# Substitutions in a minibinder against bacteriohemerythrin

The target was bacteriohemerythrin from Geobacteraceae.

Target sequence: MTPMIWGPMFEVGVQGIDTEHVRLFNLANELADAIMQHREQTVINHTLQELLRYTQTHFAAEEQLMVQHRYPGAEEHRRRHQLLTQQVNEYRQAQQAGDPEAADKVLRLFTGWLAEHIMQIDKAFARYLKLQEQP

Starting binder: SGDALLELLERLAESADLDENSANIFRLMVEYAERVREAGDPEELEEIARFARQYYRPERRYERLRRRRQ

All structures and binding outcomes here were predicted by computer, not measured.

## D19E, S22H, E44D and Y55K

With these four binder substitutions, computed binding went down, and the starting sequence remained the baseline. No reliable complex was predicted. Binder Y55 had rested against target I5, while the other three only grazed the target, so losing the aromatic ring is a plausible but untested cause.

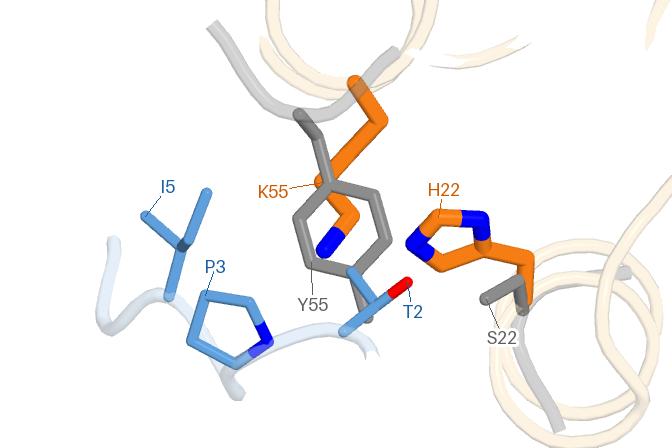
Y55K and S22H near target T2, P3 and I5, with old side chains gray, new ones orange and target residues blue. In every panel, a dashed line is a polar contact in that particular model; a bond that most other predictions lack is treated as absent in the text.

## F51Y and E59A

This pair outperformed in silico and became the baseline. Binder F51, on helix 3, had packed against the target stretch from I5 to F10. Tyrosine kept most of that packing and added a hydrogen bond to the target's I5 backbone, suggesting that this loop offers a partner for a hydroxyl. Binder A59 merely brushed target T2. The pose also shifted, so the credit cannot be assigned to either substitution.

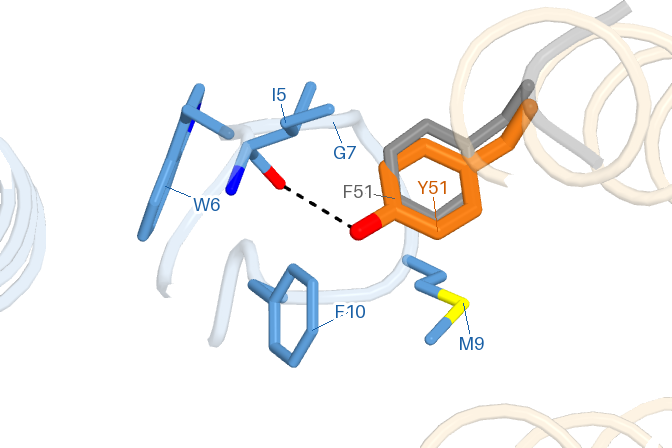
F51Y beside target I5, W6, G7, M9 and F10.

## Q54I, Y55W, L65I and R69K

Computed binding fell sharply with this set, which gave no dependable pose and was discarded. Of these helix 3 positions, only Y55 had packed firmly, against target I5. Tryptophan may have been too bulky there.

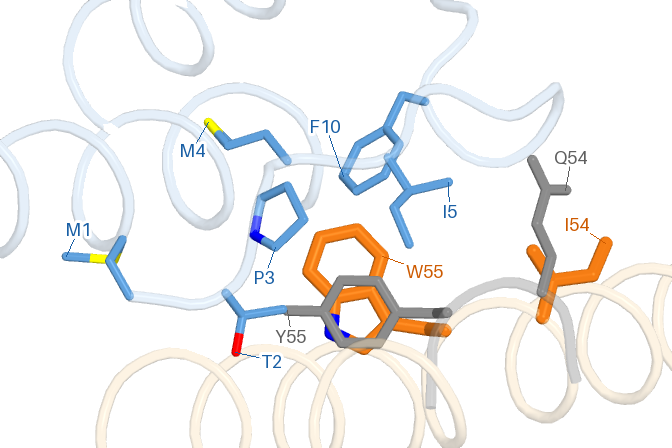
Y55W and Q54I near target M1 through I5 and F10.

## N21H, L28V, A59K and L65H

This design underperformed badly in silico, with no trustworthy pose. On binder helix 2, N21 had hydrogen-bonded to target T111 and the R108 backbone, and L28 had covered target A115, E116, M119 and Q120. Valine is shorter and less comfortable in a helix, which may have mattered.

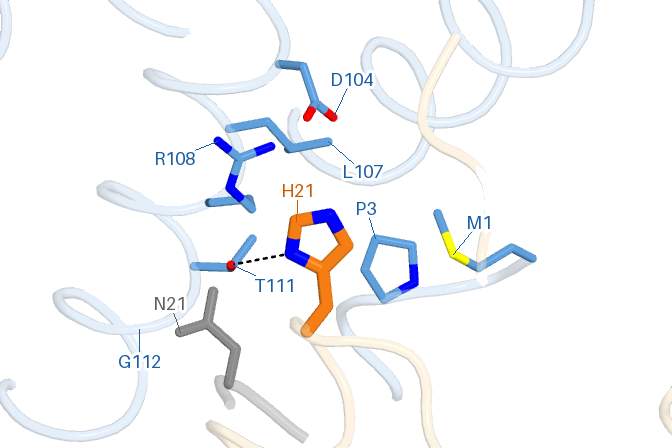
N21H near target M1, R108, T111 and G112.

## Y62L and Q70Y

Here computed binding went down, leaving the baseline in place. Binder Y62 had lain against target M1 and M36, whereas leucine made no lasting contact. Position 70 stayed clear of the target either way, so the lost ring is the likelier explanation.

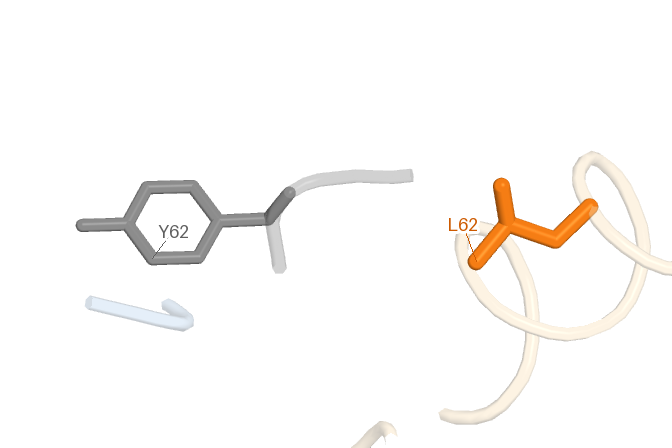
Y62L, with the old binder laid onto the new pose and no target residue close enough to draw.

## D19E, S22I, Y32F and Y62E

A large drop in computed binding followed, and no pose was reliable. Binder Y32 had touched target M9 and M119, and binder Y62 had touched target M1 and M36. Placing a charged glutamate against methionines looks costly, although it was not tested alone.

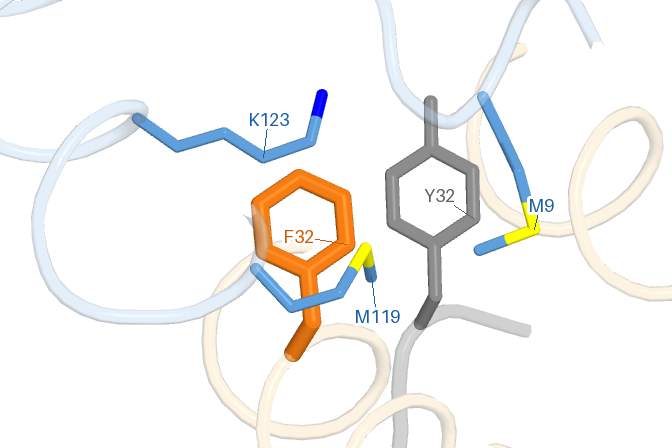
Y32F near target M9, M119 and K123.

## E31R, E47R, Q54R and P58V

Computed binding went up greatly, and all four substitutions were carried forward. Binder R31 traded the old hydrogen bond to target Q120 for a salt bridge with target E116. Binder R47, previously a glutamate that skimmed target P8, packed against it and paired with target E11. Both reversals put positive charge beside acidic residues.

Binder R54 reached the target's W6 backbone, and binder V58 settled against target P3 and I5, where proline had hardly touched. Removing proline may also have steadied helix 3. The individual contributions were not separated.

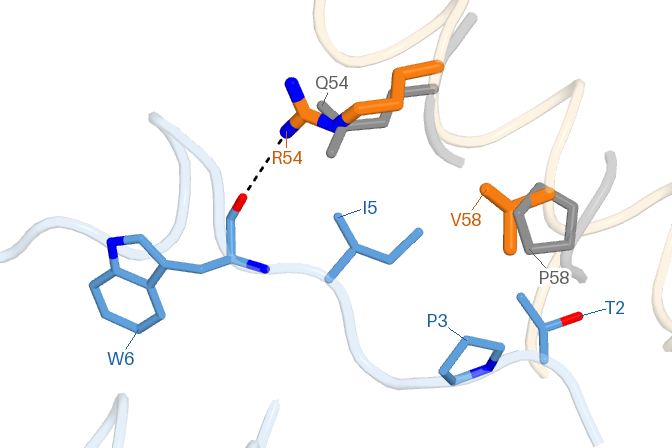
P58V and Q54R beside target T2, P3, I5 and W6.

## N21H, N24F, E43R and R69L

This design outperformed the baseline in silico and replaced it. Binder H21 exchanged a hydrogen bond to target T111 for packing against T111 and M1, so histidine here had not necessarily caused the earlier loss. Binder F24 made a new contact with target G112, whose lack of a side chain probably leaves room for a ring. Binder L69 still touched target M36 but gave up arginine's hydrogen bond to target H38. Position 43 stayed out of contact.

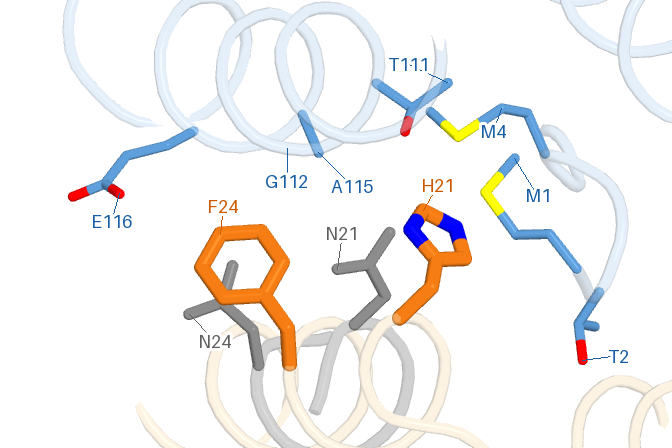
N21H and N24F near target M1, T111, G112 and A115.

## L28F and R31M

The pair lowered computed binding and was not kept. Binder F28 touched the same target residues as leucine: M9, A115, E116 and M119. Neutral M31, however, lost both the salt bridge to target E116 and the packing on target M119, making it the more obvious suspect.

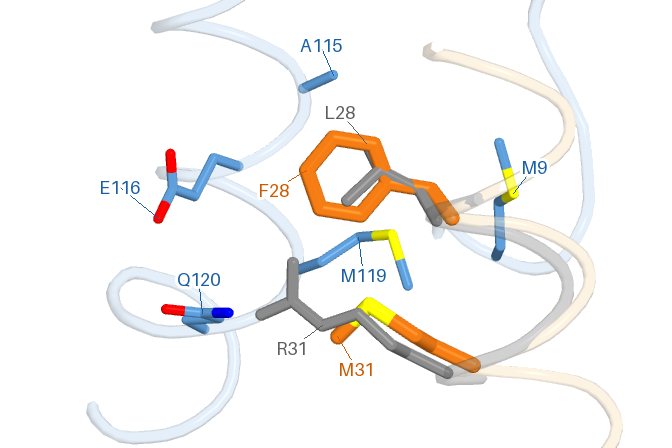
L28F and R31M near target M9, A115, E116, M119 and Q120.

## L28I, R35M, R54K and A59K

These substitutions underperformed by a wide margin in silico. Binder I28 kept target A115 and M119 but lost M9 and E116, perhaps because it branches too near the backbone. Other changes looked helpful: binder M35 removed a positive charge near target R127, and binder K54 restored a hydrogen bond to the target's W6 backbone that R54 no longer made. They were not enough to offset the losses.

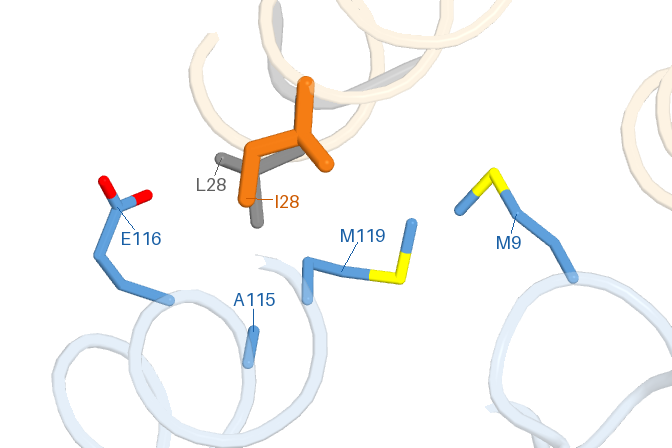
L28I near target M9, A115, E116 and M119.

## S22D, F24Y, L28F and E44D

Computed binding declined with this combination. Binder D22 added contacts with target M1 and T2, and binder Y24 swapped packing on target G112 for a hydrogen bond to target E116. Meanwhile, binder F28 lost target M9 and A115, and binder R31 lost its salt bridge. The new tyrosine may have competed with that arginine for E116.

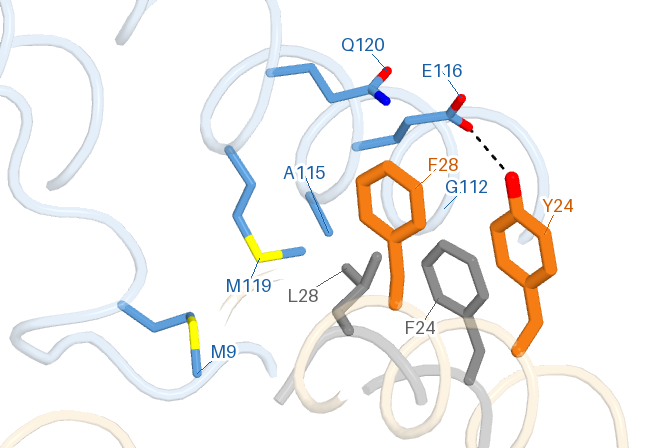
L28F and F24Y near target M9, G112, A115, E116 and M119.

## S22A and I25M

Computed binding was essentially unchanged, so the baseline stood. Binder A22 packed against target T2 in place of serine's hydrogen bond, and binder M25 reached target M9 and F10 more fully than isoleucine. Contacts lost at binder H21 and A59 may have cancelled any benefit.

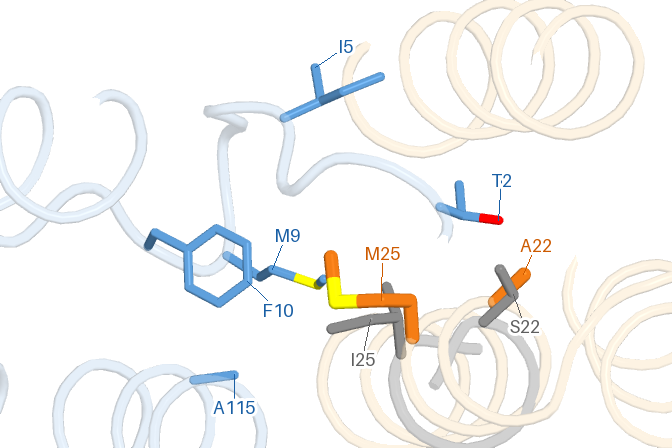
I25M and S22A near target T2, M9, F10 and A115.

## M29L, I48F, A59G and L65H

This design fell far below the baseline in silico. Binder L29 added contact with target F10, and binder F48 packed on target P8 and M9. But binder G59 loosened from target T2, binder H65 left target M36, and the R31 salt bridge disappeared. Glycine could also have weakened helix 3.

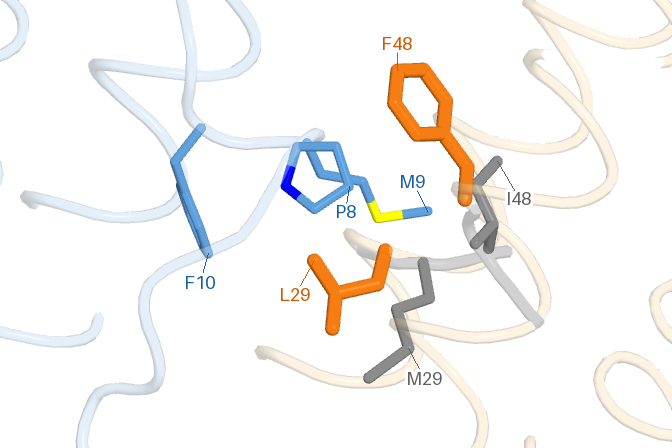
M29L and I48F beside target P8, M9 and F10.

## S22K, L28G, M29W and Y32F

Computed binding dropped steeply, and no convincing complex emerged. Binder L28, M29 and Y32 had all packed around target M9. Stripping one side chain while enlarging its neighbour probably spoiled that fit.

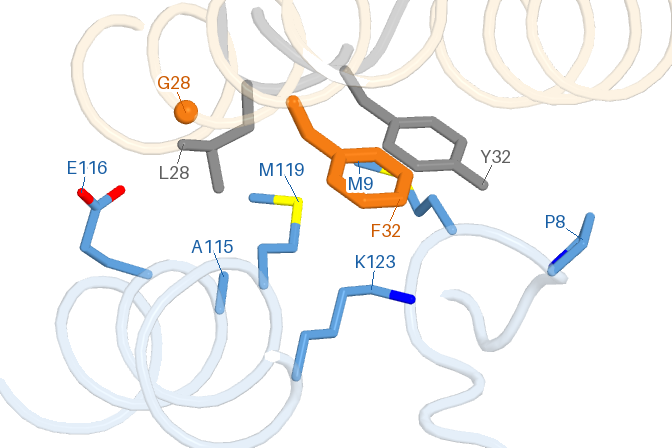
Y32F and L28G near target P8, M9, A115, E116 and M119.

## S22W, R31K, Y32M and Q70D

The design underperformed heavily in silico and lacked a credible pose. Binder S22 had hydrogen-bonded to target T2, R31 had paired with target E116, and Y32 had covered target P8 and M9. Lysine retained the charge at 31, but the contacts do not reveal which substitution did the damage.

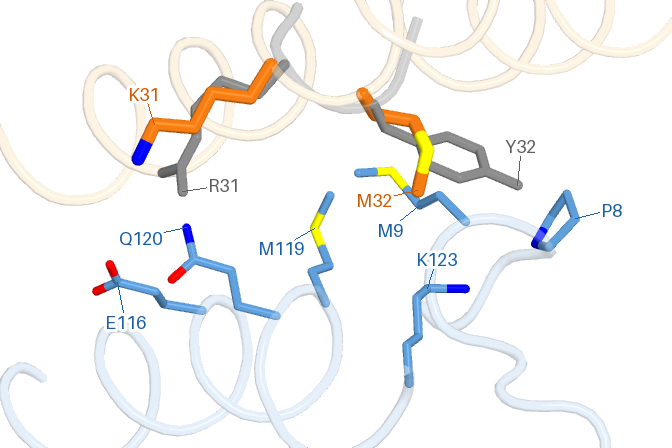
Y32M and R31K near target P8, M9, E116 and M119.

## E46R and I48M

This pair performed about level with the baseline in silico and was not adopted. Binder M48 packed against target M9, where isoleucine had only grazed target P8. Position 46 made no steady contact with either charge.

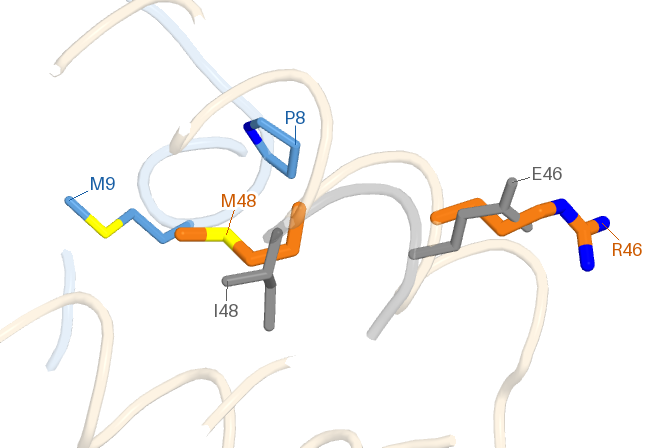
I48M and E46R near target P8 and M9.

## E38A and I48M

Again computed binding hardly moved. Binder M48 reached target M9, position 38 remained off the interface, and binder H21 lost target T111. Taken with the previous design, this suggests that methionine at 48 was tolerated but added little.

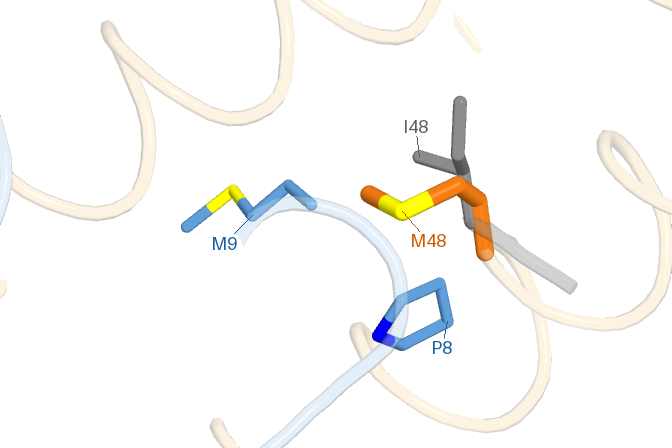
I48M beside target P8 and M9.

## Y32W, I48L, Y51F and Y55M

Computed binding went down with these substitutions. Binder F51 kept its packing but lost the hydrogen bond to the target's I5 backbone, and binder M55 held target I5 but lost T2. Binder W32 left target P8 and reached M119 and K123, while binder L28 lost target M9 and M119. Binder L48 remained marginal. The result fits a useful hydroxyl at 51 without proving it.

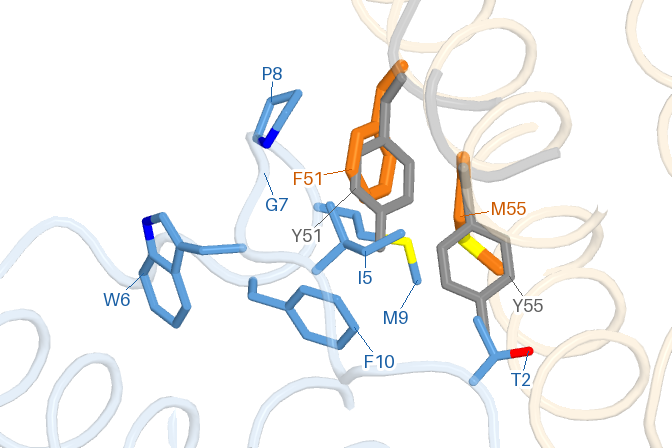
Y51F and Y55M near target T2 and I5 through F10.

## The final design

The best design combined F51Y, E59A, E31R, E47R, Q54R, P58V, N21H, N24F, E43R and R69L. It far outperformed the start in silico, with a confidently predicted interface.

Final binder: SGDALLELLERLAESADLDEHSAFIFRLMVRYAERVREAGDPRELERIARYARRYYRVARRYERLRRRLQ

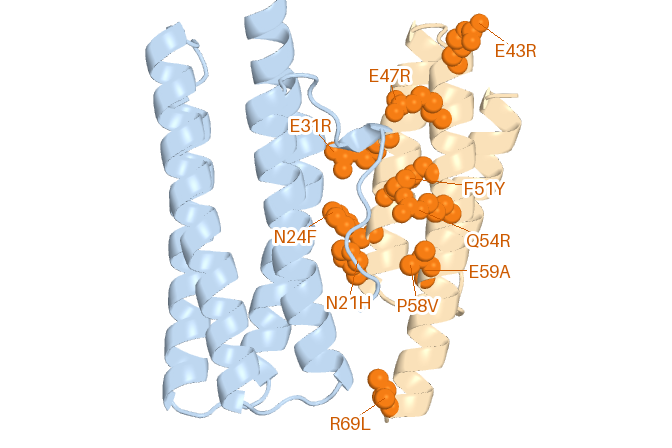
The final complex, with the target pale blue, the binder pale orange and side chains that differ from the start shown as orange spheres.

## What the predictions favor

On binder helix 2, the predictions favor hydrophobic packing around target M9 from L28, M29 and Y32, with L28 also reaching target A115 and M119. Nearby, binder H21 and F24 laid rings against target T111 and G112. Arginines at binder positions 31 and 47 complemented target E116 and E11.

On helix 3, they favor Y51, offering both a ring and a hydroxyl to the target's N-terminal loop, with Y55, V58 and A59 covering target T2, P3 and I5. Binder Y62 and leucines at 65 and 69 suited target M36, and Y62 also hydrogen-bonded to target D33.

The changes to avoid appear to be replacing binder L28, Y32, Y55 or Y62, or disrupting the salt bridge between binder R31 and target E116. Every design that did so underperformed in silico, though each carried several substitutions, so the evidence supports these features more as a group than individually.